Editing a minibinder against a Bro-N domain-containing protein

The target is a Bro-N domain-containing protein from Gammaproteobacteria, possibly one domain of it: MSDTLLQPSRFTHHHRVLRAVLLDEEGWFVLSDLVRLLGRYLGGRAPAALCDEAPWPLATAEQRERLFALCHALERHLDTDQWRLAWLHDERHGPRQDCLVSESGLYALLWLAAPGAARGLRRWVSGSVLPRLRSQSRPNATPQRAVLHWKTAEIDTLHWQGKTWIPLSDCPQLLDSPRPLIRA

The starting binder has 72 residues: SNDLYTKSEEELKEVLGEGNVAVIGGEISIPLETFMRIYRENAYEAGYDVIFEVEYKENSVDVKVIVKKREN

The predicted pose of the binder on its target:
């Protein structure tokens, strides 16, 4: 497995962010986002590391220590194929290391929450996030219309195969150029 | 010319990668992430830095584009 730098997609619901990426036709979710979304709903059955909402450390050594604690906590509740370490691109902070949790791993973590406590998150992930990610793995899935808001413009796009497809003819122009040129 | 609009489907696949070009409903399309990469590259050559903030919502995608002139 590589040290590939991943660039996850951001999903927002009620001002809460969850980063996710599709790997091998399965959805994988960023653990630090899950901790912020789930930590207050996990009961006394959850390891303390999964409830720690402290900012993710910047220093590599502190980052690795935090990740080791989280991995140890995850090993008690998840199978080894339900989590992995990854390097994630962040435009504002540069590459940062985090843990990815699989779809099945996420549902296992939700089981640690009090009944009904994480219901909103579960419904959002299963009803919105996962269908967007999974469309890429179903070649016969019907494209779904969506609107891209690019600055003040609205562009009709299609969600298909886990990607948002923009017709080339509708791609936004760069700057105030009188010619709509987009170069490879 | 380097304009994407002048290229055939096959030429676009060579430049952008096979999985980054599709014909949907008779129109050539590219993924949002591919377009953002090209946009940033073109902006950089024009002297600008670009920051994207992408938010996927139920029936829409919001992209906040922050363009700043590069200081030299």
């Amino acid at each position: 497995m590589s040290d590939t730098l991943l660039q996850p997609s951001r999903f927002t619901h009620h001002h809460r962010v969850l980063r996710a990426v599709l790997l091998d036709e399965e959805g994988w979710f960023v653990l630090s986002d899950l901790v912020r979304l789930l930590g207050r709903y996990l009961g006394g059955r959850a390891p303390a590391a999964l409830c720690d909402e402290a900012p993710w450390p910047l220093a590599t050594a502190e980052q690795r220590e935090r990740l080791f604690a989280l991995c140890h906590a995850l090993e008690r509740h998840l199978d080894t194929d339900q989590w992995r370490l990854a390097w994630l691109h962040d435009e504002r902070h540069g590459p940062r290391q985090d843990c990815l949790v699989s779809e099945s791993g996420l549902y296992a973590l939700l089981w640690l929450a009090a009944p009904g406590a994480a219901r909103g998150l579960r419904r959002w992930v299963s009803g919105s996030v996962l269908p967007r990610l999974r469309s890429q793995s179903r070649p016969n899935a019907t494209p779904q219309r969506a609107v891209l808001h690019w600055k003040t413009a609205e562009i009709d796009t299609l969600h298909w195969q886990g990607k948002t497809w923009i017709p080339l003819s509708d791609c936004p122009q760069l700057l105030d150029s009188p010619r709509p040129l987009i170069r490879a | 010319s380097n304009d994407l609009y002048t290229k055939s489907e096959e030429e676009l696949k060579e430049v952008l990668g096979e999985g980054n070009v599709a014909v949907i409903g008779g129109e050539i399309s590219i993924p949002l992430e591919t377009f953002m990469r090209i946009y940033r590259e073109n902006a950089y050559e024009a002297g600008y830095d670009v920051i994207f903030e992408v938010e996927y919502k139920e029936n829409s995608v919001d992209v906040k584009v922050i363009v700043k002139k590069r200081e030299n």

At the outset, binder strand 4 pairs with the target's Val147 to Lys151, and strand 2 with its Ile166 and Leu168. Binder helix 2 covers a hydrophobic patch around the target's Trp150, Cys171, Pro172 and Leu174. These structures and all the binding effects below, however plausible, are computed predictions and not measurements.

Each variant is compared with the parent sequence, the best design so far. Edited residues are always the binder's, and the partners they touch are the target's.

Val61→Arg changes a strand 4 residue that pairs with Val147 and His149 and rests on Leu148. With it applied, binding is presumably enhanced, and the edit is kept. Arginine preserves the backbone pairing and hydrogen-bonds to Thr164, a reach valine lacks. The pose also shifts, bringing binder Glu33 into a salt bridge with target Arg84, so the benefit may be partly indirect.

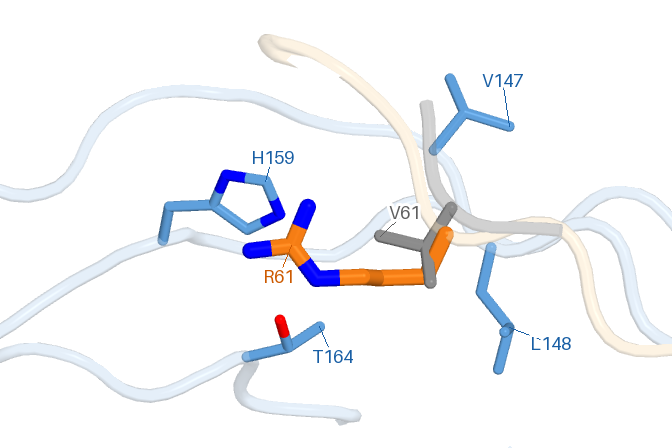
Val61→Arg near the target's Val147, Leu148, His159 and Thr164, with the old side chain gray, the new one orange and target residues blue. Only one of the repeated predictions is pictured each time, with dashes for its possible hydrogen bonds; a bond that most other predictions lack is treated as absent in the text.

Asn2→Trp + Lys68→Phe alters a loop residue that grazes Ile182 and Arg183 and a strand 4 residue lying against the target's Phe68. Per the model, the pair probably lowers affinity sharply. No reliable pose emerges, so contacts cannot say which aromatic ring is responsible.

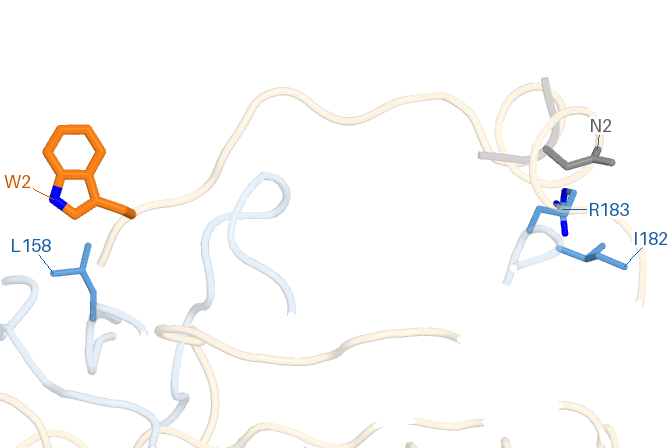
Asn2→Trp laid onto the earlier pose, near the target's Leu158, Ile182 and Arg183.

Ile28→Val + Val65→Glu involves a strand 2 residue paired with Leu168 and a strand 4 residue packed on Trp150 and Lys151. Its predicted binding is judged much worse than the parent's. Val28 keeps the pairing, while Glu65 hydrogen-bonds to Trp150 and forms a salt bridge with Lys151 in a shifted pose. Putting a charge beside the hydrophobic patch may cost more than these bonds repay, though neither edit is isolated.

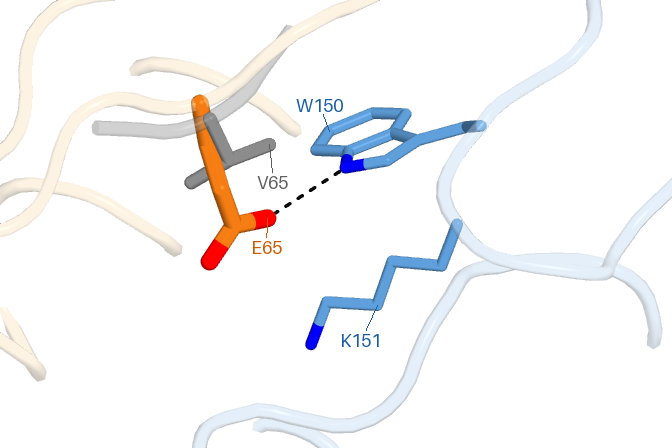
Val65→Glu beside the target's Trp150 and Lys151.

Met36→Tyr + Phe52→Ala replaces two residues that touch Trp150, from helix 2 and strand 3. If it were made, binding would probably be severely compromised. The binder moves, leaving Tyr36 against Leu5, His89 and Pro95, and Ala52 with only glancing contacts. Both positions leave Trp150, which likely explains the loss.

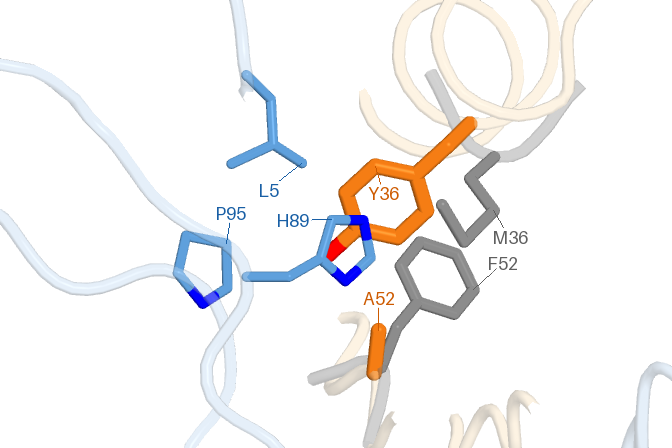
Met36→Tyr + Phe52→Ala, with the target's Leu5, His89 and Pro95.

Leu4→Ile + Ala46→Lys edits a loop residue resting on Leu168 and a helix 2 residue that barely reaches Pro178 and Arg179. Where it is made, predicted affinity climbs, and both edits join the parent sequence. Ile4 stays on Leu168, while Lys46 hydrogen-bonds to the backbone of Leu175 and Asp176. A long amine-tipped side chain suits exposed carbonyls, so lysine is the likelier contributor, though it is not tested alone.

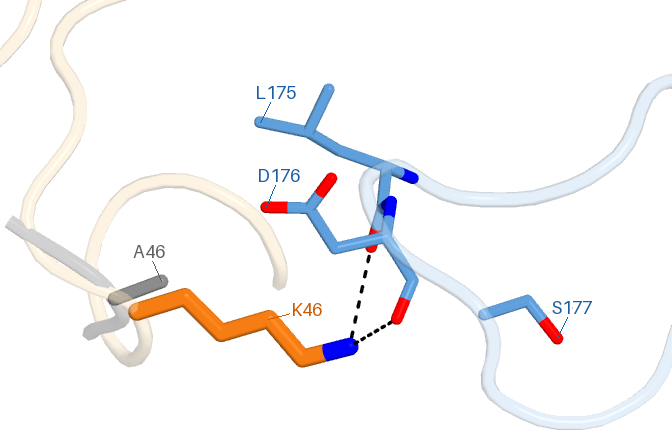
Ala46→Lys beside the target's Leu175, Asp176 and Ser177.

Val50→Thr adds a hydroxyl to a strand 3 residue that only brushes Thr80. Provided it is present, the binder's grip is expected to stay about the same, so the parent stands. Thr50 has no lasting partner, suggesting that this position contributes little directly.

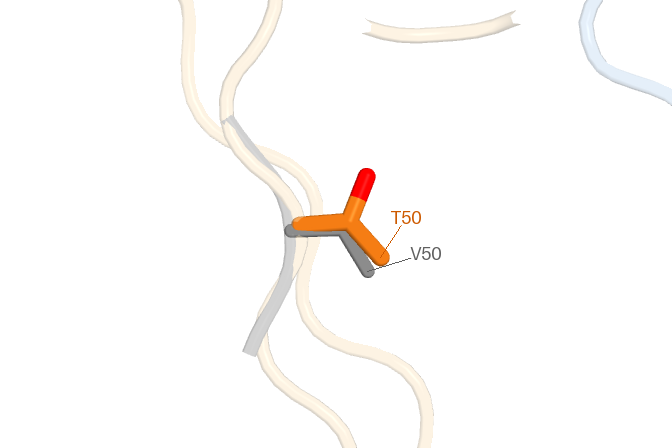
Val50→Thr, with no target residue close enough to draw.

Val63→Ser changes a strand 4 residue that pairs with His149 and Lys151 and packs on Trp150. With it applied, binding is presumably reduced. Ser63 leaves Trp150 and pairs with Val147 and His149 instead, so the strand slips by two residues. Valine's branched, nonpolar side chain probably helps hold that alignment.

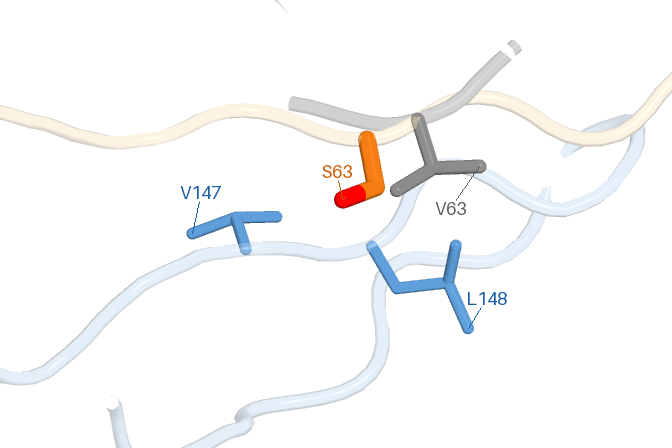
Val63→Ser near the target's Val147 and Leu148.

Glu27→Pro removes a strand 2 negative charge close to the likewise negative Asp170. Per the model, it probably leaves affinity about unchanged, and it is not kept. Pro27 packs on Pro167, but the pose shifts and binder Ile28 loses its packing on target Leu168, so gains and losses may cancel.

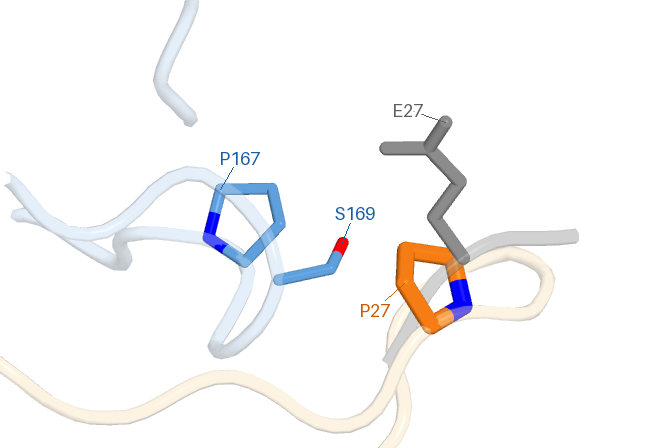
Glu27→Pro beside the target's Pro167 and Ser169.

Phe35→Ile + Tyr39→Trp alters two helix 2 residues that touch Trp150 and Leu174, with Phe35 also covering Cys171 and Pro172. Its modelled binding is judged far worse than the parent's. Trp39 retains its partners and adds Pro172 and Pro180, but Ile35 keeps only Cys171. A larger neighbour apparently cannot replace the phenyl ring, although tryptophan may carry its own cost.

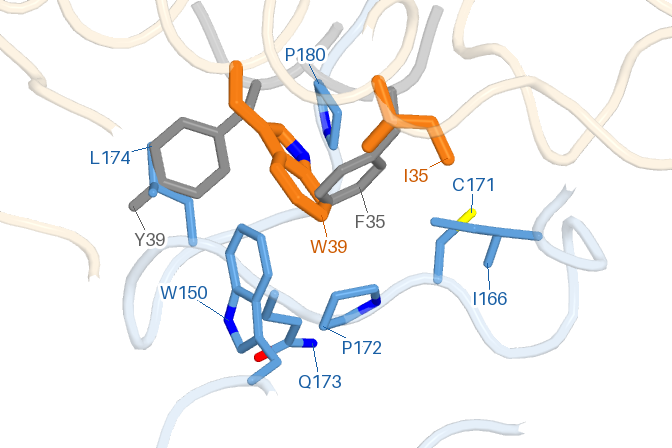
Phe35→Ile + Tyr39→Trp among the target's Trp150, Cys171, Pro172 and Leu174.

Arg40→Ile + Glu58→Asp changes a helix 2 residue that hydrogen-bonds to Thr80 and touches Asp81, and a loop residue whose backbone bonds to His159. If it were made, binding would probably suffer greatly. Asp58 keeps its bond, but Ile40 lands on Thr60 and Trp87 as the pose shifts, and binder Glu33 loses its salt bridge with target Arg84. Removing a polar anchor is a plausible cause, though the edits are not separated.

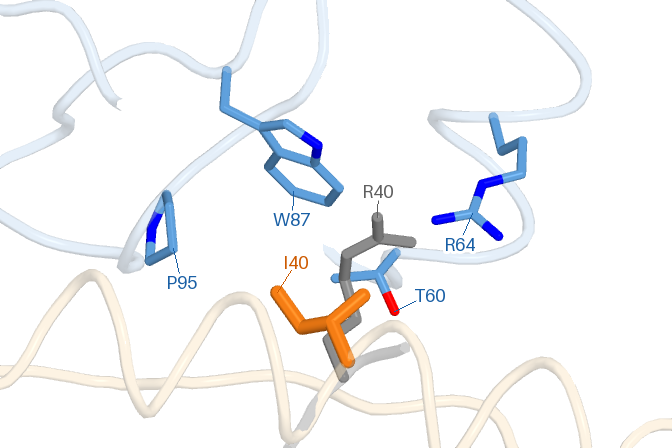
Arg40→Ile with the target's Thr60, Arg64, Trp87 and Pro95.

Ile38→Val + Asp62→Thr edits a helix 2 residue on Leu174 and a strand 4 residue on His149. Where it is made, computed affinity rises, and both edits are carried forward. Each keeps its partner, and binder Tyr5 gains contact with target Leu174. Threonine generally suits strands better than aspartate, which may help, but the contacts hardly explain the gain.

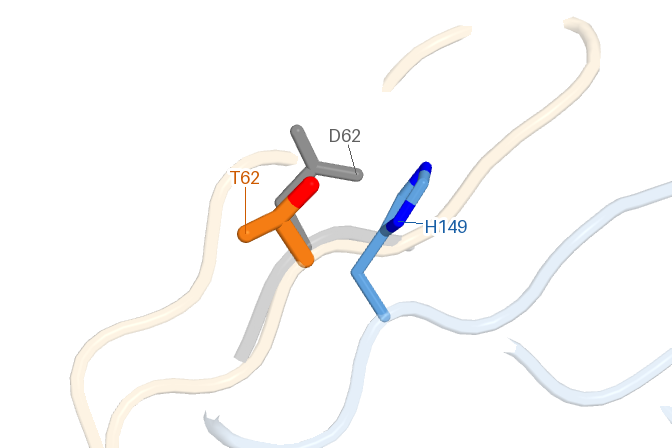
Asp62→Thr beside the target's His149.

Arg40→Trp replaces the arginine that bonds to Thr80's side chain and backbone and lies against Asp81. Provided it is present, the binder's hold is predicted to loosen. Trp40 settles on Trp87 and Pro95, and the binder's Glu33 again loses target Arg84. Isoleucine was displaced similarly, suggesting that this polar, acidic spot favors a flexible, positively charged hydrogen-bond donor.

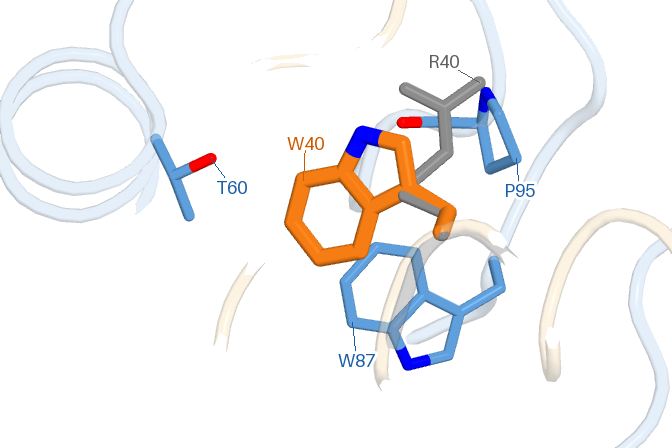
Arg40→Trp with the target's Thr60, Trp87 and Pro95.

Asn2→Ile + Val54→Gln changes a loop residue that now skims Leu174 and a strand 3 residue whose backbone pairs with Leu85 and Trp87. With it applied, binding is presumably much reduced. Ile2 remains peripheral, while Gln54 has no steady partner in the shifted pose. Lost strand pairing is the likelier cause, but a cost from replacing Asn2 cannot be excluded.

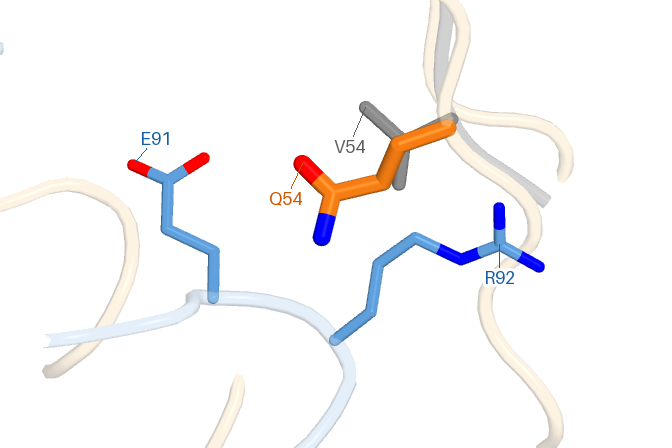
Val54→Gln near the target's Glu91 and Arg92.

Phe35→His swaps the ring that covers Trp150, Cys171, Pro172 and Leu174. Per the model, it probably lowers affinity. His35 keeps most of those partners, adds Ile166 and hydrogen-bonds to Pro172's backbone, but the pose shifts and both it and binder Tyr5 lose Leu174. Taken with the isoleucine variant, this suggests the patch wants a ring that is both broad and nonpolar.

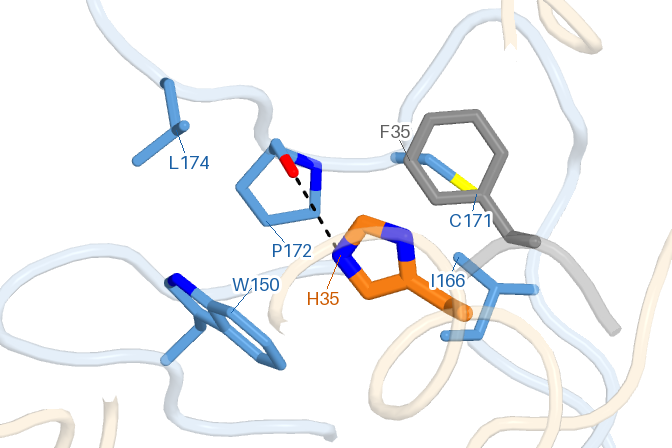
Phe35→His among the target's Trp150, Ile166, Cys171, Pro172 and Leu174.

Ile30→Tyr + Glu58→Gly alters a strand 2 residue that pairs with Ile166 and packs on Cys171, and a loop residue whose backbone bonds to Asp3, Thr4 and His159. Its predicted binding is judged much worse than the parent's. Tyr30 keeps the pairing but moves onto Leu168 and Ile182, while Gly58 loses steady contact. Either a bulky ring or a more flexible loop could drive the accompanying shift in pose.

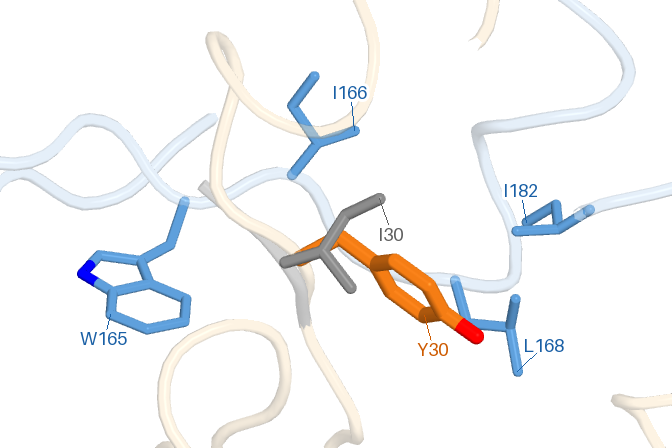
Ile30→Tyr with the target's Trp165, Ile166, Leu168 and Ile182.

Phe52→Leu + Glu53→Arg edits neighbours on strand 3. Phe52 pairs with Leu85 and touches Trp150, while Glu53 lies on Leu85 and hydrogen-bonds to Trp87 and Gln97. If the pair were introduced, binding would probably be badly compromised. The model finds no convincing pose, so any explanation is tentative, but the edits remove both an aromatic partner for Trp150 and a hydrogen-bond acceptor.

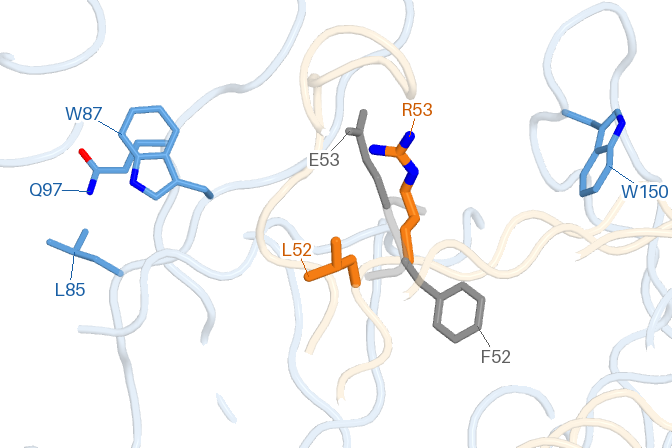
Phe52→Leu + Glu53→Arg with the target's Leu85, Trp87, Gln97 and Trp150.

Tyr39→Leu replaces a helix 2 ring resting on Trp150 and Leu174. Where it is made, predicted affinity falls steeply. Leu39 touches the same two residues, but binder Tyr5 and Phe35 both lose Leu174. Since the tryptophan-containing variant also fared poorly, tyrosine's particular shape may be what organizes this cluster.

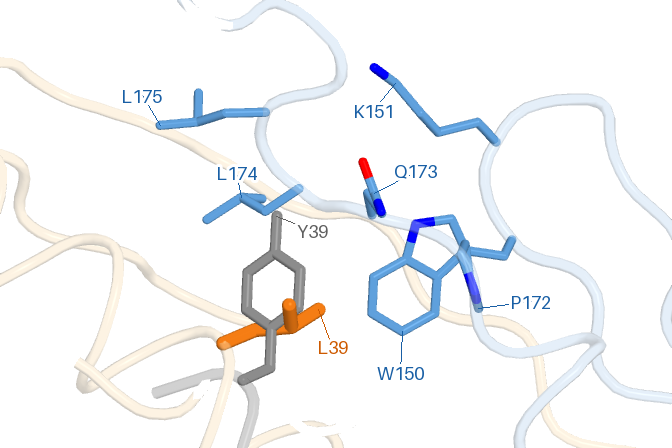
Tyr39→Leu near the target's Trp150, Pro172, Leu174 and Leu175.

The best design overall carries Leu4→Ile + Ile38→Val + Ala46→Lys + Val61→Arg + Asp62→Thr. It is predicted to bind far better than the starting design, with a confidently modelled interface: SNDIYTKSEEELKEVLGEGNVAVIGGEISIPLETFMRVYRENAYEKGYDVIFEVEYKENSRTVKVIVKKREN

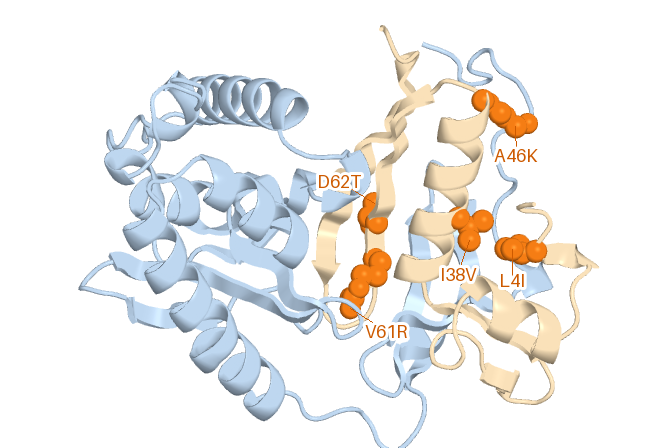
The final complex, with the target pale blue, the binder pale orange and the changed side chains as orange spheres.

The predictions favor a binder that pairs strands with the target around Val147 to Lys151, Ile166 to Leu168 and Leu85 to Trp87, while covering Trp150 and Leu174 with nonpolar side chains. On the binder, single edits support keeping aromatic Phe35 and Tyr39 and branched Val63. Paired edits point less firmly to an aromatic at position 52 and aliphatic residues at 30, 54 and 65.

Around that core, the predictions favor long, positively charged side chains: binder Arg40 toward target Thr80 and Asp81, and binder Lys46 toward the backbone of target Leu175 and Asp176. Arginine is also favored at binder position 61, although its bond to target Thr164 does not persist in the final model. Positions 27 and 50 tolerate the edits tried.

The predictions argue against shrinking the side chains on the target's Trp150, making them polar, or putting a hydrophobic residue at binder position 40. In these models, a new hydrogen bond or salt bridge does not make up for disturbed packing or a slipped strand.